# Shaping a nanobody against the flavin reductase RutF

The surface in question is a patchwork of helix, strand and loop, where hydrophobic and aromatic side chains lie close to charged ones. It belongs to RutF, an NADH-FMN oxidoreductase of the flavin reductase family from Cohaesibacter. A 124-residue nanobody covers it, initially almost entirely through its CDR3 loop. All structures and binding effects here come from computation rather than experiment.

The target sequence: MLKIDGMRLRKAMGQYGTGIAVATTLDGDGAPHGLTINSFNSVSLDPPLVLWSLSHKSGNLNAFSQSDHFAINVLSQQQKEISVRFATPEADRFTDTDWHQGETGSPLLRDVVACLECKVEQMVEGGDHVIFIGRVVAATHLELPPLLYHGGAYHSLGPALD

The starting nanobody: QVQLVESGGGLVQAGGSLRLSCAASRRLSSFNAMAWFRQAPGKEREFVAKIETKSGSTTYGDSVKGRFTISRDNAEYLVYLQMDSLKPEDTAVYYCAALLKLEFDWWDGEEIYWGQGTQVTVSS

This is the structural model for those sequences.
Amino acid sequence: MLKIDGMRLRKAMGQYGTGIAVATTLDGDGAPHGLTINSFNSVSLDPPLVLWSLSHKSGNLNAFSQSDHFAINVLSQQQKEISVRFATPEADRFTDTDWHQGETGSPLLRDVVACLECKVEQMVEGGDHVIFIGRVVAATHLELPPLLYHGGAYHSLGPALD
Amino acid sequence: QVQLVESGGGLVQAGGSLRLSCAASRRLSSFNAMAWFRQAPGKEREFVAKIETKSGSTTYGDSVKGRFTISRDNAEYLVYLQMDSLKPEDTAVYYCAALLKLEFDWWDGEEIYWGQGTQVTVSS
């Protein structure tokens, strides 16, 4: 059986350009939790489903696993600082971030490209991660250029191709 | 918004000493490491020294080992580079850097914040 080197795998996956989002929820005490992700993807239109994955090693695992809701806050290219804040270990993520509670209770970040408020539909074991499948109950967007990630670096959106 | 400001550069004779300082706009412990790099005209940027912010562990480039010492102040807003036994080949712009490893779920993520640099010139 062939074995894949973890560094080689991460470098290959890094060539798949992605947007950047912040996944958010509340814990049982009503405290906000969130982290930067680039594992967000669509699943279904009917029912309206999306997914993302969370490492078993994440300090946010309990909050997300015990909550019945989360939000996906898709960041704009002006929000690189927010992406860094929610990706920085042990950072104070919410004090200096502009947010409010959405209809499901999940924190919604201001001025994001898109916001999807979700109820947890299913959690699926995926090796060293948990896959969260969410049913989208509310969706909003703005006409803002998105924050992109590729090759281990942040990027802005270039011109549309012909 | 991270700002790093270097100071202490200047002209010094070979064999002399200089101490560079780097003032950070945030507590050093908010980064994984602080480092010094240098770039001589027509050459690529070269690693000089690094200090891990949690452990205090230091690492040096081969060309400066035993002559340079990286350290930090007790308030953890200043990083120093003590440069002893300076040689003409140490002539370069010296850059302070703050290294922040990001917890991206799937990909290696790292931010590097750079100062604007300070010139060190070592004359024969």

Numbering runs sequentially along each chain, with no antibody scheme. Each step makes substitutions in the baseline, the best nanobody so far, and is judged against it.

## CDR3 across the target's face

What is the net effect of L102F, F104Y, W107Y and D108E together? A predicted loss in binding. In the baseline, L102 and F104 rest on hydrophobic and aromatic target residues, W107 lies along the target's R10, M13 and G14, and D108 forms a salt bridge with that same arginine. The variant cannot be placed reliably, and no single substitution can be blamed.

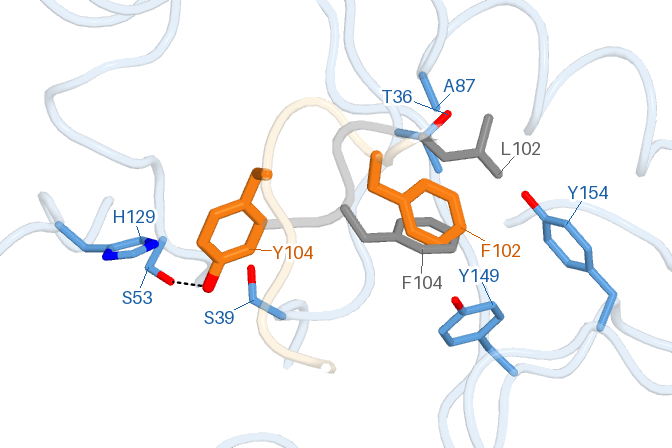
F104Y and L102F near the target's T36, A87, Y149 and Y154, with old side chains gray, new ones orange and target residues blue. Dashes in these pictures mark polar contacts in a single prediction; only those that persist from model to model count as bonds in the text.

With S30G, F104M, W107Y and E111I, does the nanobody hold on as well as before? No, it is predicted to hold less well. S30 has no steady contact to lose, but F104M removes a ring from the target's I20, T36, Y149 and Y154, and E111I removes the charge paired with the target's K80. Either might matter, though the variant's position is too uncertain to tell.

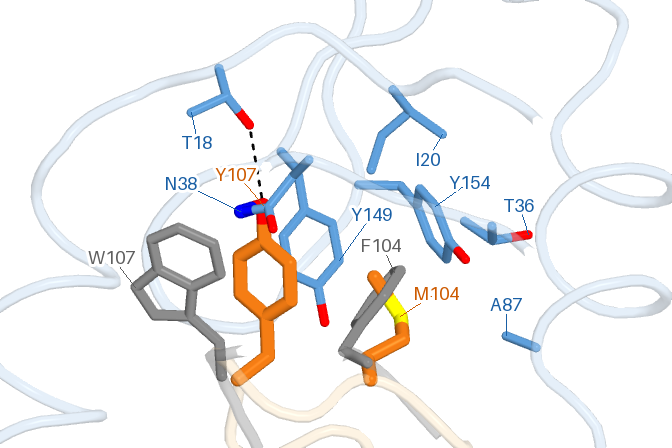
W107Y and F104M with the target's I20, T36, N38, Y149 and Y154.

How does G109S rate as a modification? Most likely neutral for predicted binding. The glycine only grazes the target's Y149, while serine hydrogen-bonds to it. Meanwhile, the binder's Q1 loses its backbone hydrogen bond to the target's E81, so the changes may cancel. The baseline keeps glycine.

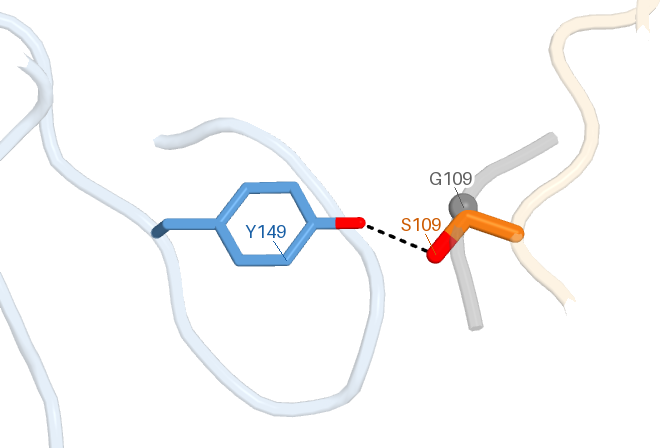
G109S beside the target's Y149.

Do L102N, E103P, D105E and E111R make the nanobody less sticky? Yes, the prediction is less sticky, with no clear pose. Several explanations are plausible. Asparagine brings a polar group to a hydrophobic site, proline may disturb the backbone hydrogen bond from E103 to the target's A87, and arginine replaces an attraction to the target's K80 with a like charge.

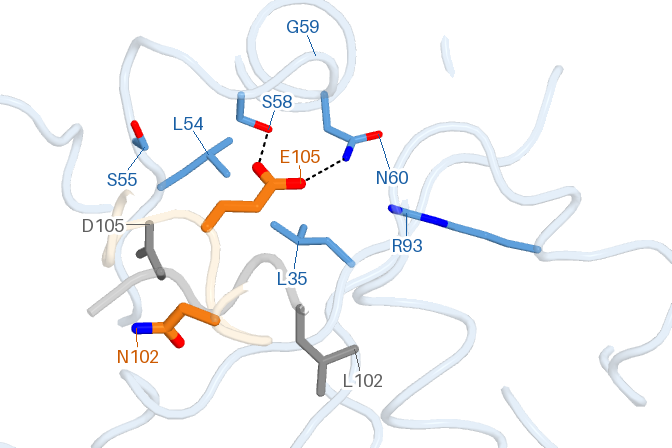
D105E and L102N with target residues including L54, S55, N60 and R93.

If the nanobody carried W107Y alone, would binding get stronger? No, it is expected to stay about the same. Tryptophan touches the target's R10, M13, G14 and N38, whereas tyrosine keeps no steady contact. Those contacts appear dispensable here, and W107Y by itself does not explain the earlier losses. Tryptophan stays.

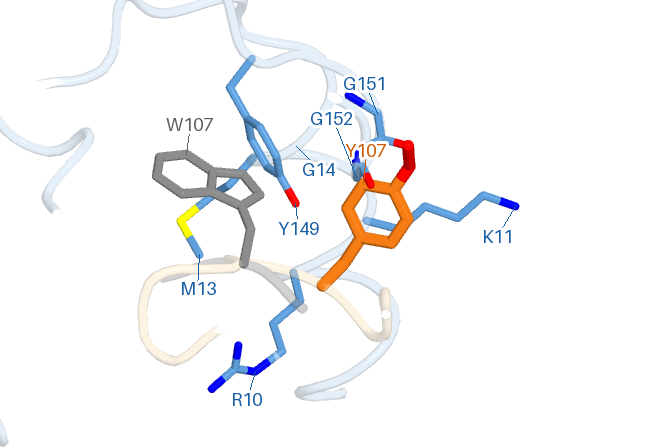
W107Y with the target's R10, M13, G14 and Y149.

What does E111K do to binding overall? It brings a predicted net loss. The glutamate forms a salt bridge with the target's K80, and lysine would set one positive charge against another. The variant has no dependable pose, so repulsion is an inference, but this isolated change supports keeping an acid here.

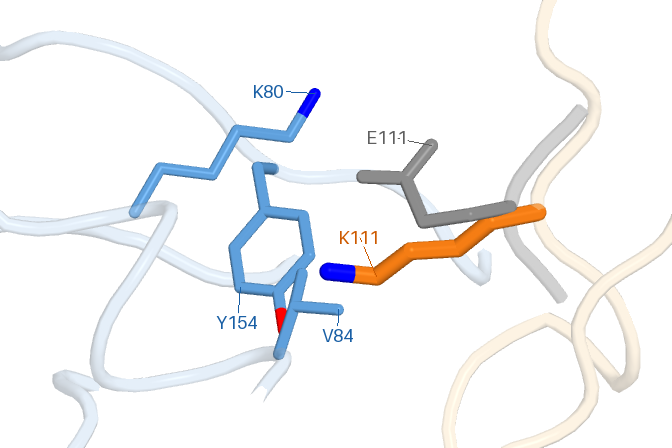
E111K laid onto the earlier design's pose, near the target's K80, V84 and Y154.

Does the L102F variant keep its grip on the target? Yes, and it is predicted to grip better. Phenylalanine meets the same target residues as leucine, V84, A87 and Y154, and its broad ring probably fills that site more fully. The binder's F104 and D105 now reach the target's I37, and D105 hydrogen-bonds to the backbone of the target's N38. Q1 loses its bond to the target's E81, and W106 leaves the target's H129. L102F joins the baseline.

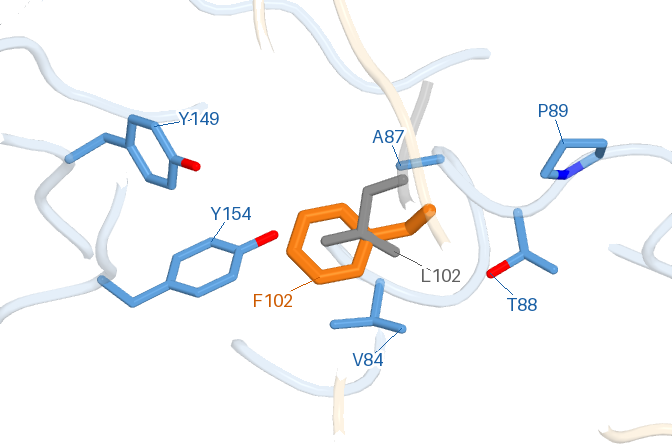
L102F among the target's V84, A87, Y149 and Y154.

## CDR1 and the flanks of CDR3

How should we rate R27T, in CDR1? Probably neutral, by the prediction. Neither arginine nor threonine makes steady contact with the target in this pose, so the lost charge has no obvious partner to miss. The baseline is unchanged.

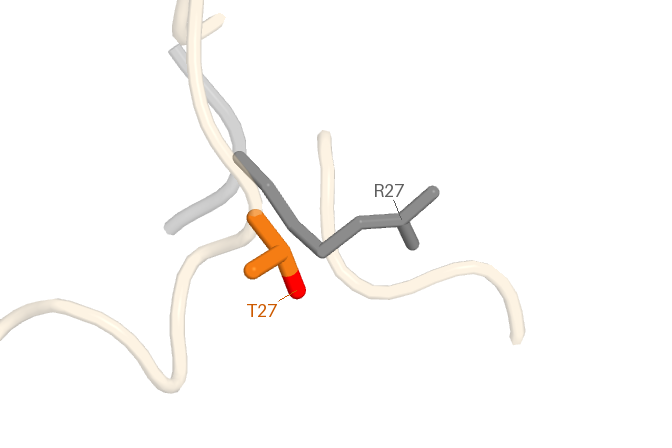
R27T, with no target residue close enough to be drawn.

Is the nanobody less sticky with L100V, F102L, E103A and Y113W? Yes, it is predicted to be. In the baseline, L100, F102 and, faintly, Y113 all touch the target's V84, while E103 lies against the target's P89. The variant finds no convincing placement. Undoing the helpful phenylalanine is a reasonable suspect, though the other substitutions may contribute.

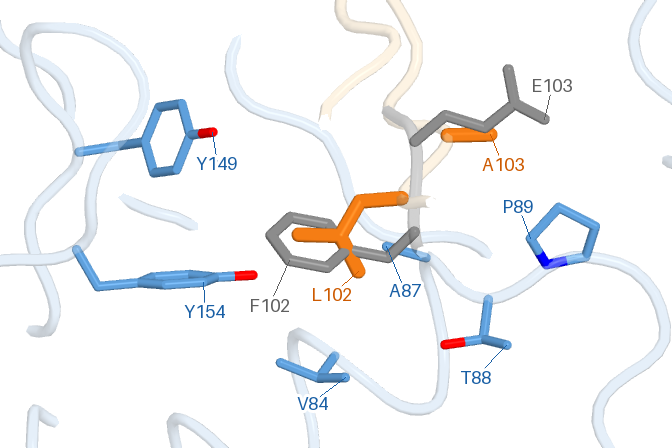
F102L and E103A with the target's V84, A87, P89 and Y154.

Would L100H strengthen binding? No, predicted binding weakens sharply. Leucine sits against the target's V84 and T88, and with histidine the complex is no longer modelled with confidence. A rigid, polar ring may be too awkward for that space.

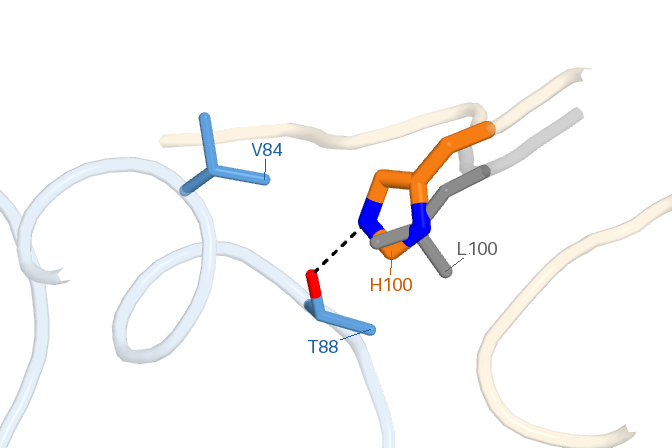
L100H next to the target's V84 and T88.

Where do S30A, A33S, F102L and E111L leave binding on balance? At a predicted loss, without a trustworthy pose. The two CDR1 positions have no steady contacts in the baseline. The other substitutions remove the ring beside the target's Y154 and the salt bridge to its K80, making them likelier causes, though neither is isolated here.

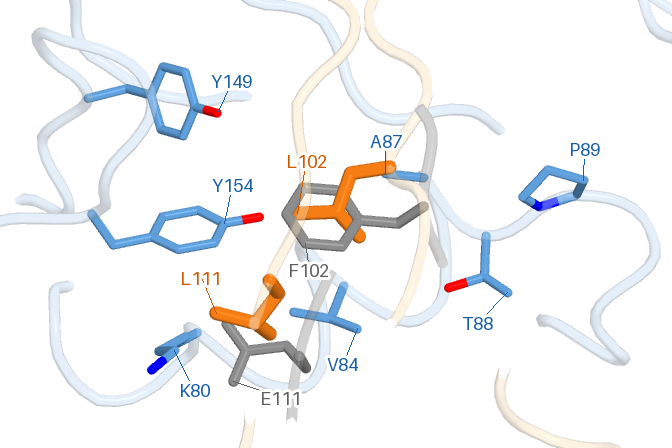
F102L and E111L with the target's K80, V84, A87 and Y154.

Does the nanobody hold on as well with F102R, F104I, D105N and Y113W? No, its predicted hold is far weaker. Both phenylalanines leave their largely hydrophobic sites, one replaced by a charged side chain. D105, which hydrogen-bonds to the target backbone at N38 and S39, also loses its charge. With no settled pose, the damage cannot be divided among them.

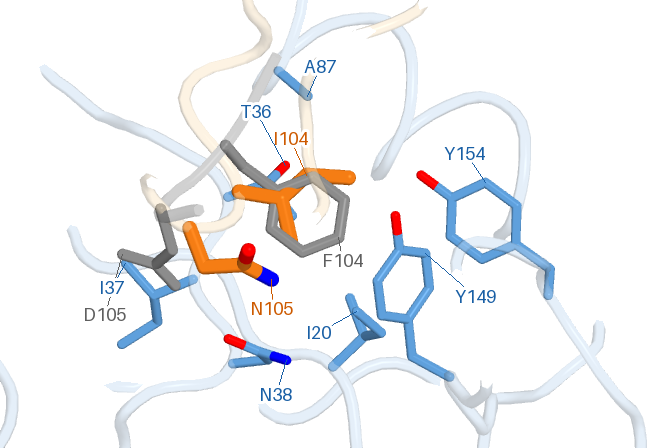
F102R's neighbours F104I and D105N with the target's I20, T36, I37, N38 and Y149.

What is the verdict on K101Y? Most likely very harmful to predicted binding. Lysine only brushes the target's T88 and P89, yet the tyrosine variant cannot be positioned with any certainty. The contacts do not explain this; perhaps the residue helps to shape CDR3.

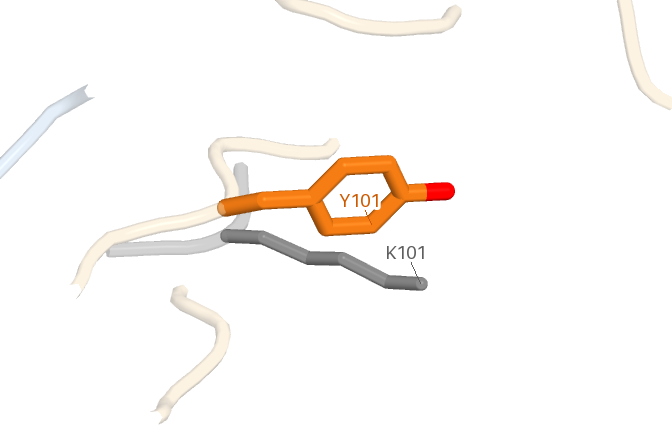
K101Y, with no target residue near enough to appear.

Does L100A cost the nanobody any stickiness? No, it is predicted to become far stickier. Leucine presses against the target's V84 and T88, while alanine scarcely reaches them. The gains come elsewhere: the binder's Q1 and V2 engage the target's E81, and R26 in CDR1 reaches the target's D96, although F104 loses touch with the target's I37.

Removing bulk may let the nanobody settle closer on this side, which would also fit the poor result with histidine. L100A enters the baseline.

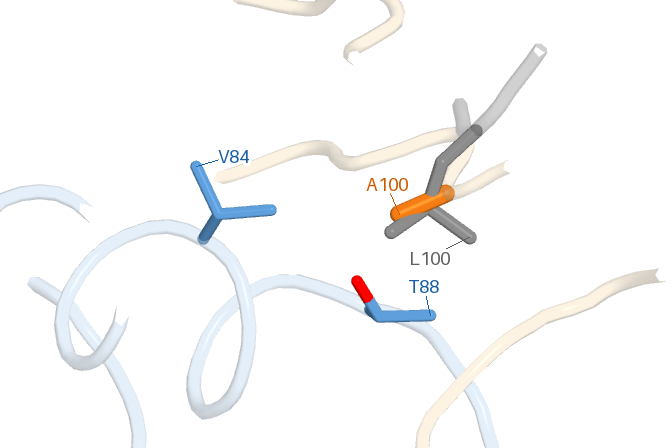
L100A beside the target's V84 and T88.

## CDR1 and the target's acidic loop

Would R26I, R27T, N32S and A33S together make binding stronger? Yes, it is predicted to strengthen. The binder's R26 forms a salt bridge with the target's E81 but also sits near the target's positive R85. Isoleucine drops both interactions and keeps contact with the target's D96. T27 gives up arginine's salt bridge to the target's D92, yet still touches that residue and retains a backbone hydrogen bond to the target's D96.

S32 makes only slight contact and S33 nothing steady, while F104 regains the target's I37 and Y113 meets the target's E81. Relief of charge repulsion may help, but no substitution earns the credit alone. All four are carried forward.

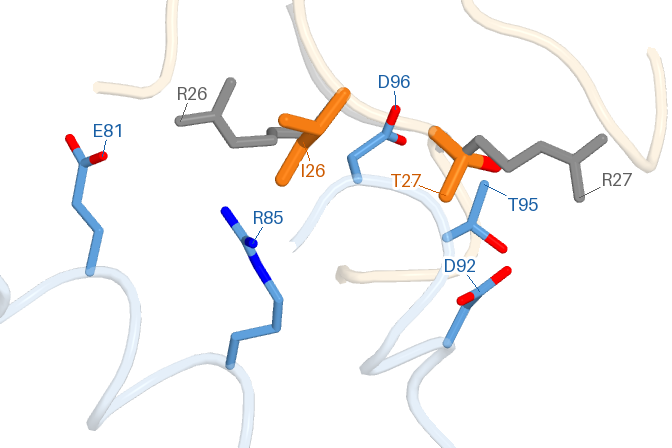
R27T and R26I with the target's E81, R85, D92, T95 and D96.

What is the net result of S30R? A large predicted loss in binding. Serine now hydrogen-bonds to the backbone of the target's D92. Arginine gains a salt bridge with the target's D96, but comes up against the like-charged R85 of the target. The binder's T27 loses its contacts with both aspartates, and S29 loses its backbone bond to the target's D92. The new salt bridge seems a poor trade for a close-fitting loop.

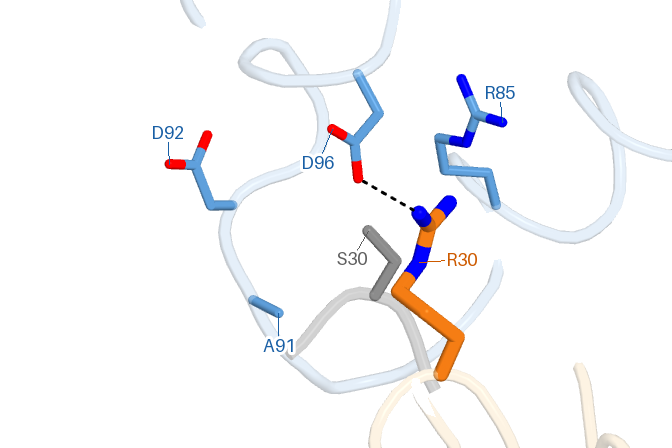
S30R among the target's R85, A91, D92 and D96.

## The aromatic site under CDR3

With CDR1 engaged, does the F102L variant hold on just as well? No, it is predicted to hold far less well. Phenylalanine covers the target's V84, A87 and Y154, and the return to leucine leaves the pose in doubt. Leucine served in the starting design, but the added CDR1 contacts apparently cannot make up for the ring.

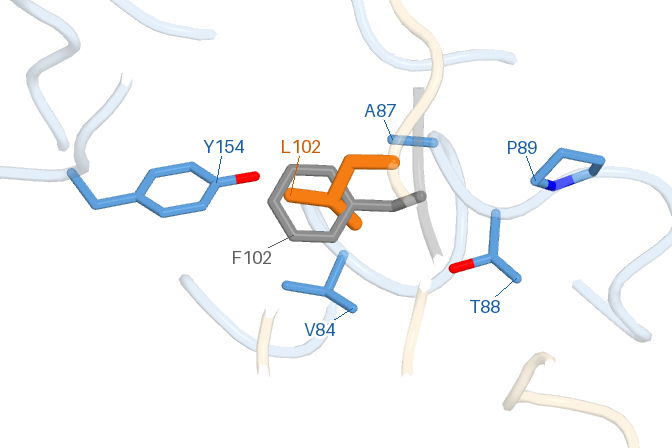
F102L with the target's V84, A87, T88, P89 and Y154.

How do K101Y, F102Y, E103I and F104L rate as a set? Very harmful to predicted binding, most likely. The nanobody adopts a different pose. Y102 sits by the target's R10, K11, G151 and G152, away from the phenylalanine's site. I103 meets the target's M13, and the backbone bond to the target's A87 is gone. Y101 makes a backbone hydrogen bond to the target's Y149, and L104 keeps most of its predecessor's neighbours. K101Y is a suspect, having fared badly alone, but the others may share the blame.

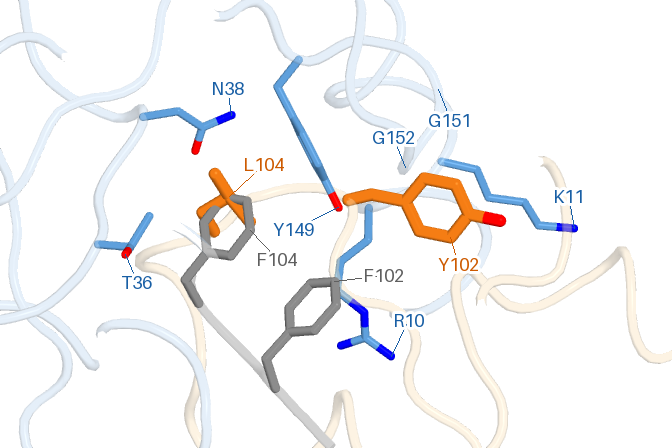
F104L and F102Y with the target's R10, K11, T36, N38, Y149 and G152.

## What this surface asks of a binder

The best design carries R26I, R27T, N32S, A33S, L100A and L102F. It is predicted to bind far better than the starting nanobody, with a confidently modelled interface.

Its sequence: QVQLVESGGGLVQAGGSLRLSCAASITLSSFSSMAWFRQAPGKEREFVAKIETKSGSTTYGDSVKGRFTISRDNAEYLVYLQMDSLKPEDTAVYYCAALAKFEFDWWDGEEIYWGQGTQVTVSS

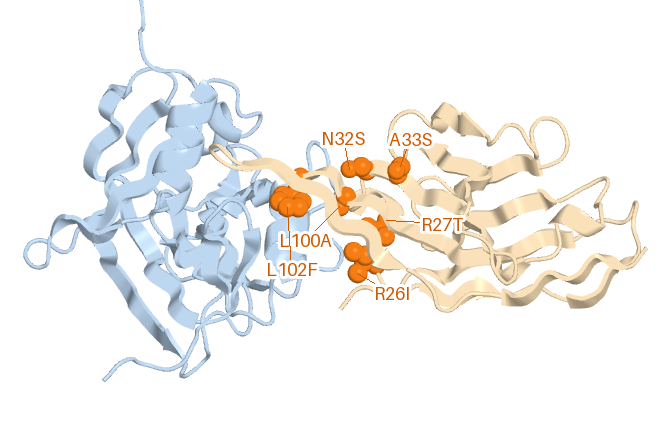
The whole final complex, with the target pale blue, the binder pale orange and side chains that differ from the start as orange spheres.

The predictions favor phenylalanine at binder position 102, against the target's V84, A87 and Y154, with a small alanine at 100. They support keeping K101, and an acidic E111 opposite the target's K80. The binder's F104 spans the target's I20, T36, I37 and Y149, while E103 and D105 hydrogen-bond to the target backbone. These three look worth preserving, though they were only ever changed in groups. Positions 107 and 109 appear more forgiving.

In CDR1, the predictions favor the set containing uncharged I26 and T27, with a small serine at 30 that lets the loop lie along the target's D92 and D96. They count against histidine at 100, tyrosine at 101, leucine at 102, lysine at 111 and arginine at 30, where even a new salt bridge does not repay the lost backbone contacts.